Interviewer: The target is small ribosomal subunit protein bS20 from a Planctomycetota bacterium.

Target sequence: MANSLQAKKRIRQNEKSRLRNKGAKSEIKTLTKKFHSMVESQDKAGAESAFQELSSCLDKAAKNNLYHRNNIARQKSTIAGLLAGLNG

Starting minibinder: SEEERFLRQLNRIFRDAEESEKSLKSPEVARRLRDFARRRGNEIEEDIRNRRYKSAKEMMRKLLIFKIDAFLIILDDD

The predicted pose of the binder on its target:
């Protein structure tokens, strides 16, 4: 009885965590596509705004261990490089 | 040389993709990343070696977009 109740609690907690992580991944994906679109259209102001939102979202993901820190650091360097290319 | 610099950057992207693949939970996403990196990376390598780009700025942009597209695949991991 006690093991069955603990298993059901773990299933509910795992599902909540999965849904939260899915939401965070979806937000990062949306912001990454938005940033890329702003860069493609040469919209410097839009790209800088999307960069700040995406960078903040990536920092939160790293803090919450959603992704490996190396992957987050690489992505931040990549979007910074694309933004710098608009200014040149 | 400019070509040597771009080839070094491309090789770094390959190594970064291999490292990312090892941390992925989904075998299907790992396969997608590996296949994308090989296919797109070979195209870019050919462009570098044959100087199929109008400027260094254009090639740098291709390399950075390659990294973004790889990251979008990584985001599909469970």
């Amino acid at each position: 009885m006690a093991n069955s109740l603990q298993a059901k609690k773990r299933i509910r907690q795992n599902e909540k965590s999965r849904l939260r992580n899915k939401g965070a991944k979806s937000e990062i994906k949306t912001l990454t596509k938005k940033f890329h679109s702003m860069v493609e259209s040469q919209d410097k102001a839009g790209a800088e705004s999307a960069f700040q939102e995406l960078s903040s979202c990536l920092d939160k993901a790293a803090k919450n261990n959603l992704y490996h820190r190396n992957n987050i650091a690489r992505q931040k360097s990549t979007i910074a490089g694309l933004l710098a290319g608009l200014n040149g | 040389s400019e070509e040597e610099r771009f080839l070094r950057q491309l090789n770094r992207i390959f190594r970064d993709a291999e490292e990312s693949e090892k941390s992925l939970k989904s075998p299907e996403v790992a396969r997608r990343l590996r296949d994308f990196a090989r296919r797109r990376g070979n195209e870019i390598e050919e462009d570098i070696r044959n100087r199929r780009y109008k400027s260094a700025k254009e090639m740098m942009r291709k390399l950075l977009i390659f990294k973004i597209d790889a990251f979008l695949i990584i985001l599909d991991d469970d």

Designer: All structures and outcomes here are computed, and none comes from an experiment.

Interviewer: What happens with binder mutations E2I/L75K?

Designer: E2 has no stable partner, while L75 rests against target I28, K29 and Y67. The mutant scores far below the start, and the binder cannot be placed reliably. Putting a charge in that hydrophobic contact may be costly, but neither mutation is isolated.

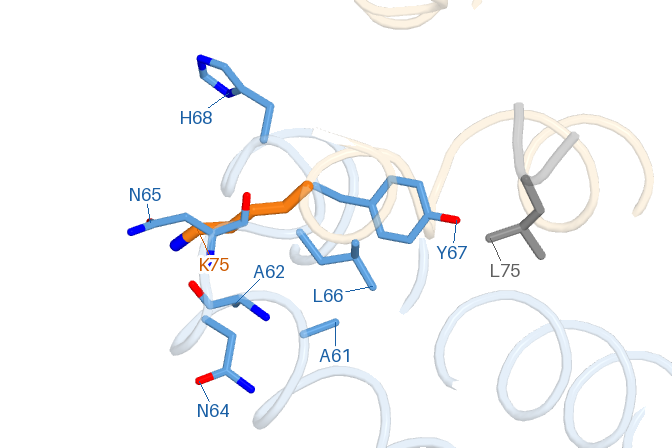
L75K on the earlier pose near target N65, L66 and Y67, with the old side chain gray, the new one orange and target residues blue. Here and below, any dashes link polar atoms that lie close in one sampled model; the description keeps to bonds found in a majority of the models.

Interviewer: And D76G/D78S?

Designer: D76 forms a salt bridge with target K29, and D78 grazes target K25. The pair is computed to be strongly unfavorable, leaving no dependable binding mode. Removing acids beside lysines plausibly costs attraction, and glycine may loosen the helix end.

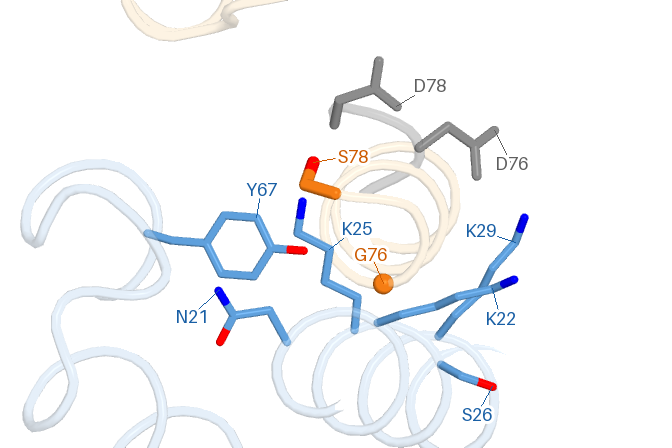
D76G/D78S on the earlier pose, with target K25, K29 and Y67.

Interviewer: What about L72V/D78S?

Designer: L72 lies against target T32 and K33, and D78 again just reaches target K25. The modelled interaction gets much weaker, with uncertain placement. Valine is shorter and less suited to helices, though D78S, shared with the previous mutant, could be responsible.

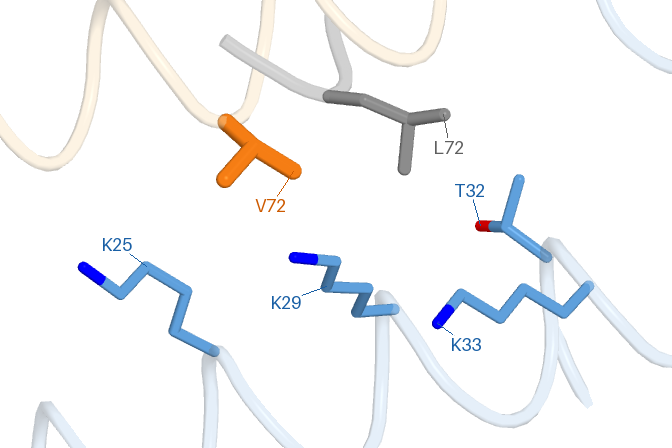
L72V with target K25, K29, T32 and K33.

Interviewer: How does D16M/I65R fare?

Designer: D16 leans on target R74 and forms a salt bridge with it, while I65 brushes target H36 and E40. This is predicted to destabilize the complex greatly, and no clear arrangement emerges. Methionine cannot pair with arginine's charge, which may contribute.

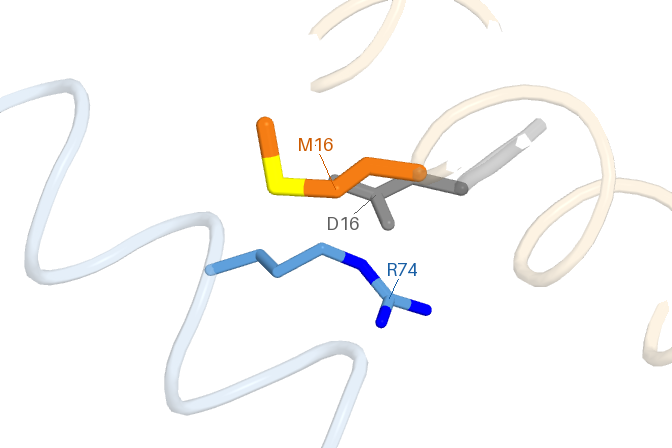
D16M on the earlier pose, with target R74.

Interviewer: What does S20D/L75K do?

Designer: S20 has no lasting contact, and L75 sits against target I28, K29 and Y67. The mutant scores above the start and becomes the running best. D20 forms a salt bridge with target R74 and a hydrogen bond to target Q75, while K75 has no regular partner. Binder E19 and S23 also engage target R74, and S23 bonds to target N71, although the binder's third helix loses some packing. Since L75K also appears in a very poor mutant, I suspect the new aspartate drives the gain.

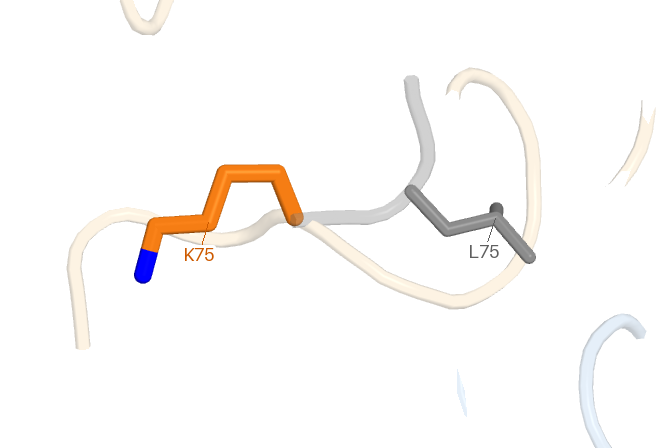
L75K with the old binder laid onto the new pose, and no target residue close enough to draw.

Interviewer: From that design, what about I65Y/F71L?

Designer: I65 now contacts target H36 and L82, and F71 meets target Y67, N71 and Q75. The pair is predicted to be highly deleterious. The binder shifts, with Y65 retaining only target H36 and L71 only target Q75. Both replacements may fit their surfaces less well.

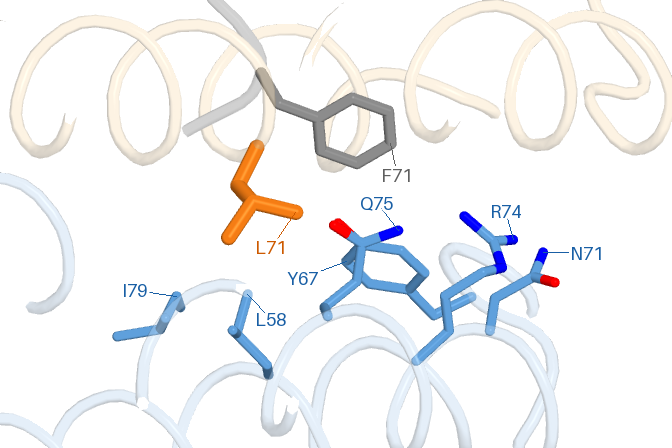
F71L with target Y67, N71, R74 and Q75.

Interviewer: And F71Y alone?

Designer: It adds a hydroxyl to the ring touching target Y67, N71 and Q75. The result falls far below the running best. The binder moves, and Y71 keeps only target Q75. The site seems closely matched to phenylalanine, with little tolerance for an added polar group.

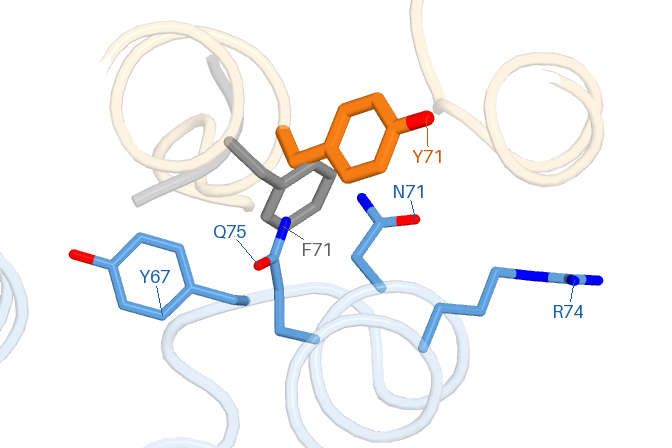
F71Y with target Y67, N71, R74 and Q75.

Interviewer: What is predicted for I73Q?

Designer: I73 nestles against target K29, T32 and K33. The modelled interaction gets weaker, and Q73 holds no consistent contact. Lysine stems and threonine's methyl offer a nonpolar surface that probably suits isoleucine better than an amide.

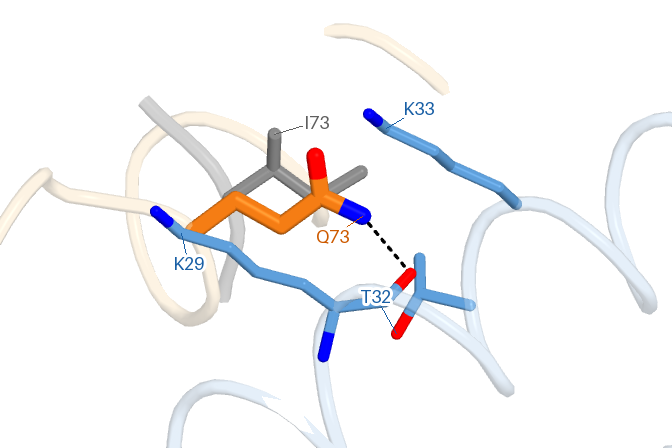
I73Q with target K29, T32 and K33.

Interviewer: How about E21L/I65V?

Designer: E21 has no persistent contact, while I65 touches target H36 and L82. The change is computed to be very unfavorable. The binder docks differently, with V65 against target K29, T32 and K33 and L21 still unengaged. Shortening residue 65 may undermine the previous fit, but E21L could also matter.

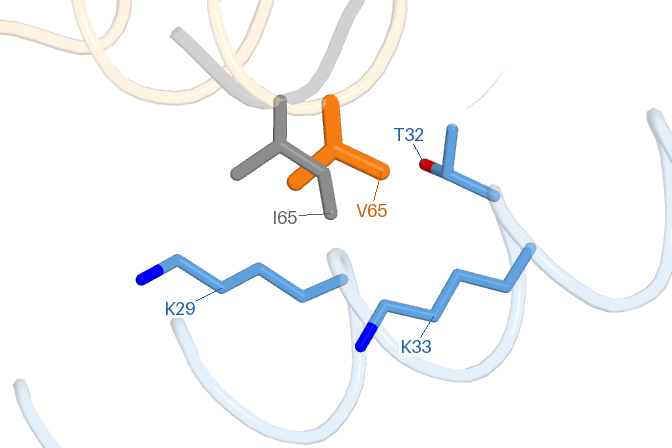
I65V with the old binder laid onto the new pose, beside target K29, T32 and K33.

Interviewer: What comes of S23E/K25I?

Designer: S23 hydrogen-bonds to target N71 and R74, and the binder's K25 lies near the target's own K25. The mutant scores below the running best. E23 bonds to and rests on target N71 but loses target R74, and I25 finds no partner. Any relief of lysine repulsion apparently falls short, perhaps because the small serine fits better.

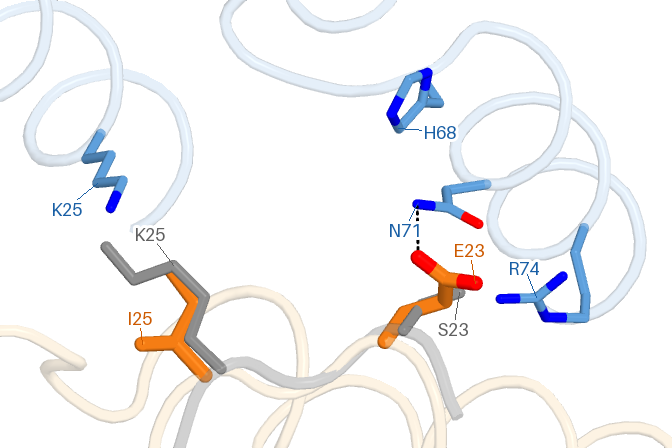
S23E/K25I with target K25, H68, N71 and R74.

Interviewer: And I65V/F71E?

Designer: I65 sits against target H36 and L82, and F71 against target Y67, N71 and Q75. A large destabilization of the complex is predicted, without a trustworthy placement. Both mutations remove nonpolar surface, which may explain it.

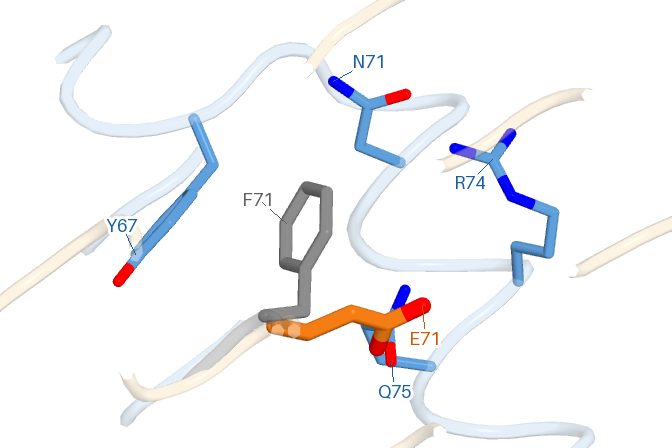
F71E on the earlier pose, with target Y67, N71, R74 and Q75.

Interviewer: What about E19R/D20E?

Designer: E19 lies along target R74 and makes a backbone hydrogen bond with it, while D20 links to target R74 and Q75. The modelled interaction becomes much weaker. The binder shifts, R19 disengages, and E20 still touches both partners but loses the salt bridge. Binder D16, S23 and I65 lose contacts too. Arginine may repel target R74, and glutamate may be too long for aspartate's geometry.

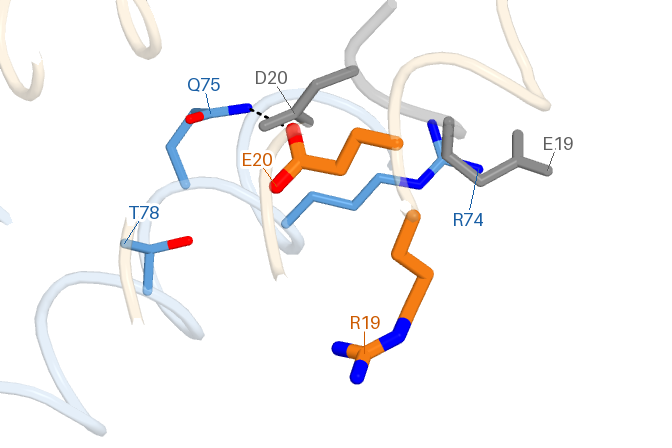
E19R/D20E with target R74, Q75 and T78.

Interviewer: How does D16Y/F71Q compare?

Designer: D16 rests on target R74, and F71 on target Y67, N71 and Q75. This mutant scores far below the running best, and its docking is unresolved. Losing either the acid near arginine or the phenyl ring could account for that.

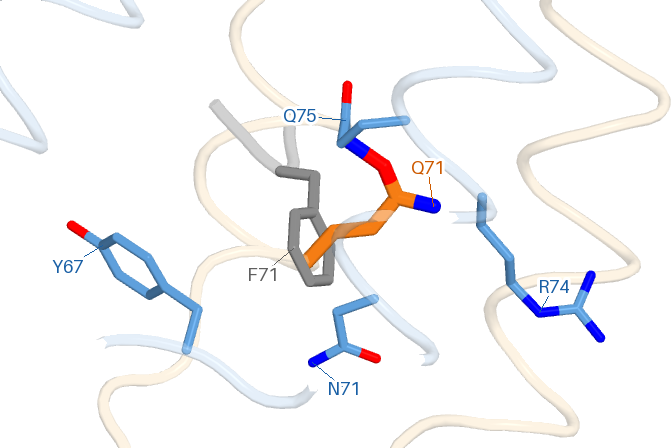
F71Q with target Y67, N71, R74 and Q75.

Interviewer: And K67H/F71Y?

Designer: K67 hydrogen-bonds to target T78, and F71 has those same ring contacts. The pair is predicted to be severely deleterious, with no convincing binding mode. F71Y is very costly alone, so this says little about histidine.

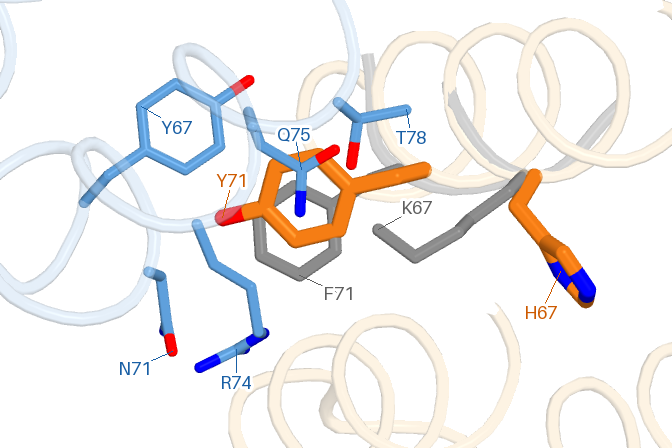
K67H/F71Y on the earlier pose, with target Y67, N71, R74, Q75 and T78.

Interviewer: What happens with L72M/D76I?

Designer: L72 now touches target I28 and L58, while D76 skims target K25. The combination is computed to be unfavorable. M72 additionally reaches target T32 and Q75, and I76 settles against target K25, I28 and K29, but binder S23 loses its bond to target N71. The extra packing may not repay losing that bond and an acid near lysines.

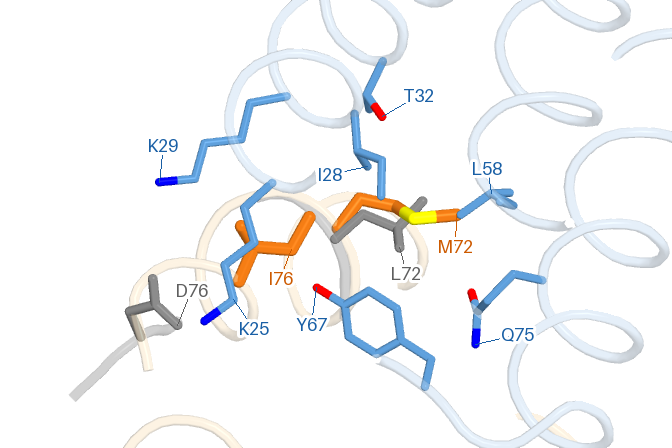
L72M/D76I with target K25, I28, K29, T32 and L58.

Interviewer: What does A30K do?

Designer: A30, in the binder's second helix, has no regular contact with the target. The mutation is predicted to be beneficial and joins the running best. K30 makes no stable contact either, so the contacts do not explain the gain.

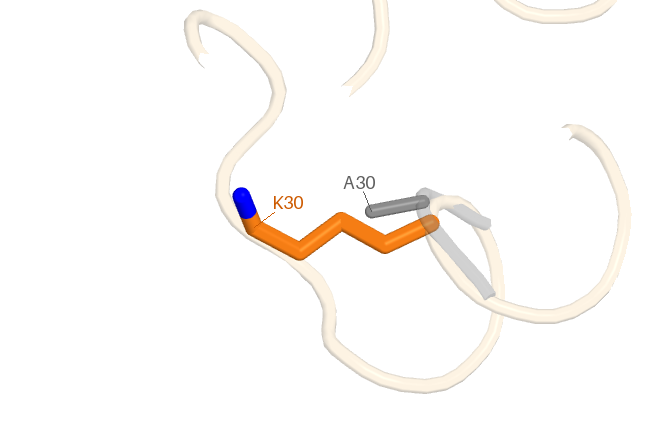
A30K, with no target residue close enough to draw.

Interviewer: With that included, how does F14L/D69E fare?

Designer: F14 has no steady partner, and D69 hydrogen-bonds to target H36. The pair is predicted to be neutral and is not kept. L14 remains unengaged, while E69 lies against the histidine instead of bonding to it, perhaps an even trade.

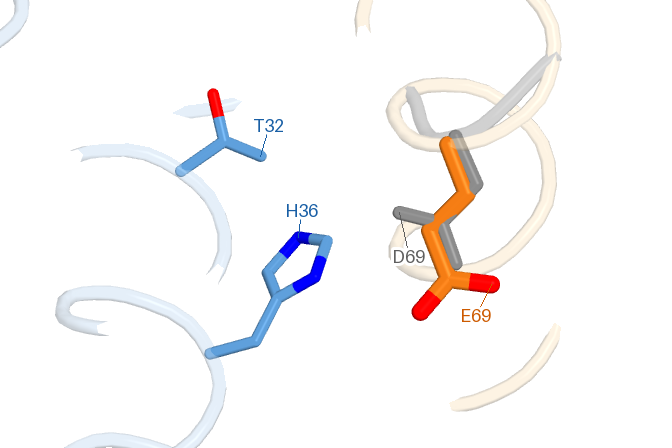
D69E with target T32 and H36.

Interviewer: And E19Q/K57N?

Designer: E19 rests on target R74, and K57 only grazes target G88. The modelled interaction gets stronger, and both mutations are kept. Q19 stays on the arginine, while N57 touches target N87 and hydrogen-bonds to its backbone. The binder shifts, bringing its Q9 and I13 onto target L82 and its R12 onto target T78. Binder S23, R61 and L64 lose contact with target R74, L82 and T78, respectively. Broader involvement of the first helix may explain the gain, but neither mutation can be credited alone.

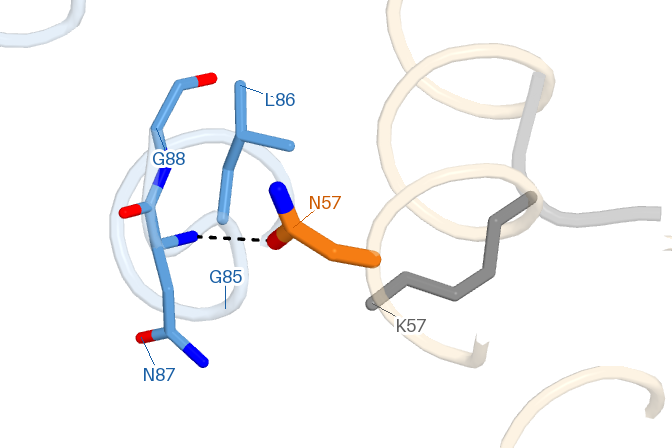
K57N with the old binder laid onto the new pose, beside target G85, L86, N87 and G88.

Interviewer: Which design is best overall?

Designer: The one carrying E19Q/S20D/A30K/K57N/L75K. It scores far above the start, with a confidently predicted interface.

Final sequence: SEEERFLRQLNRIFRDAEQDEKSLKSPEVKRRLRDFARRRGNEIEEDIRNRRYKSANEMMRKLLIFKIDAFLIIKDDD

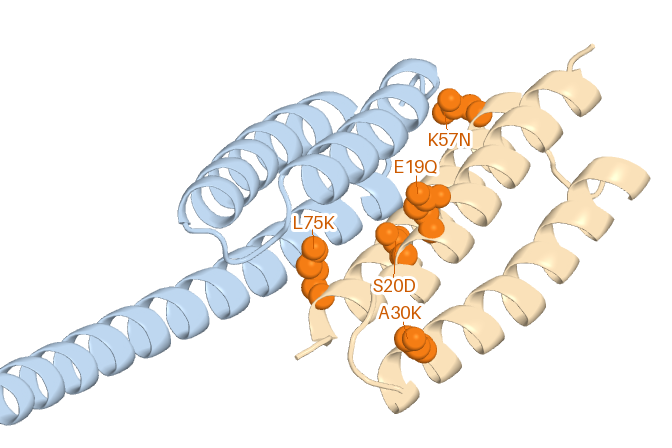
The final complex, with the target pale blue, the binder pale orange and side chains that differ from the start as orange spheres.

Interviewer: What does this target want from a binder?

Designer: The predictions favor short acids on the first helix. Binder D16 and D20 form salt bridges with target R74 and hydrogen-bond to target T78 and Q75, respectively, while neutral Q19 lies alongside the arginine.

They also favor a nonpolar face on the third helix. Binder M60, L64, I65 and I68 cover target F35, H36, V39, L82 and L83, helped at L82 by I13 from the first helix. Phenylalanine is preferred at binder position 71, which ends up against target T32, L58 and Q75. Around these, polar binder residues supply hydrogen bonds: N57 to the backbone of target N87, R61 to target Q42, K67 to target Q75 and D69 to target H36. Binder K75, unengaged at first, finally lies against target I28 and Y67.

The clearest changes to avoid are tyrosine at binder position 71 and glutamine at 73. With less certainty, because the mutations come in pairs, the predictions also discourage replacing binder I65, removing the acids at 16 and 76, lengthening D20 or placing arginine beside target R74.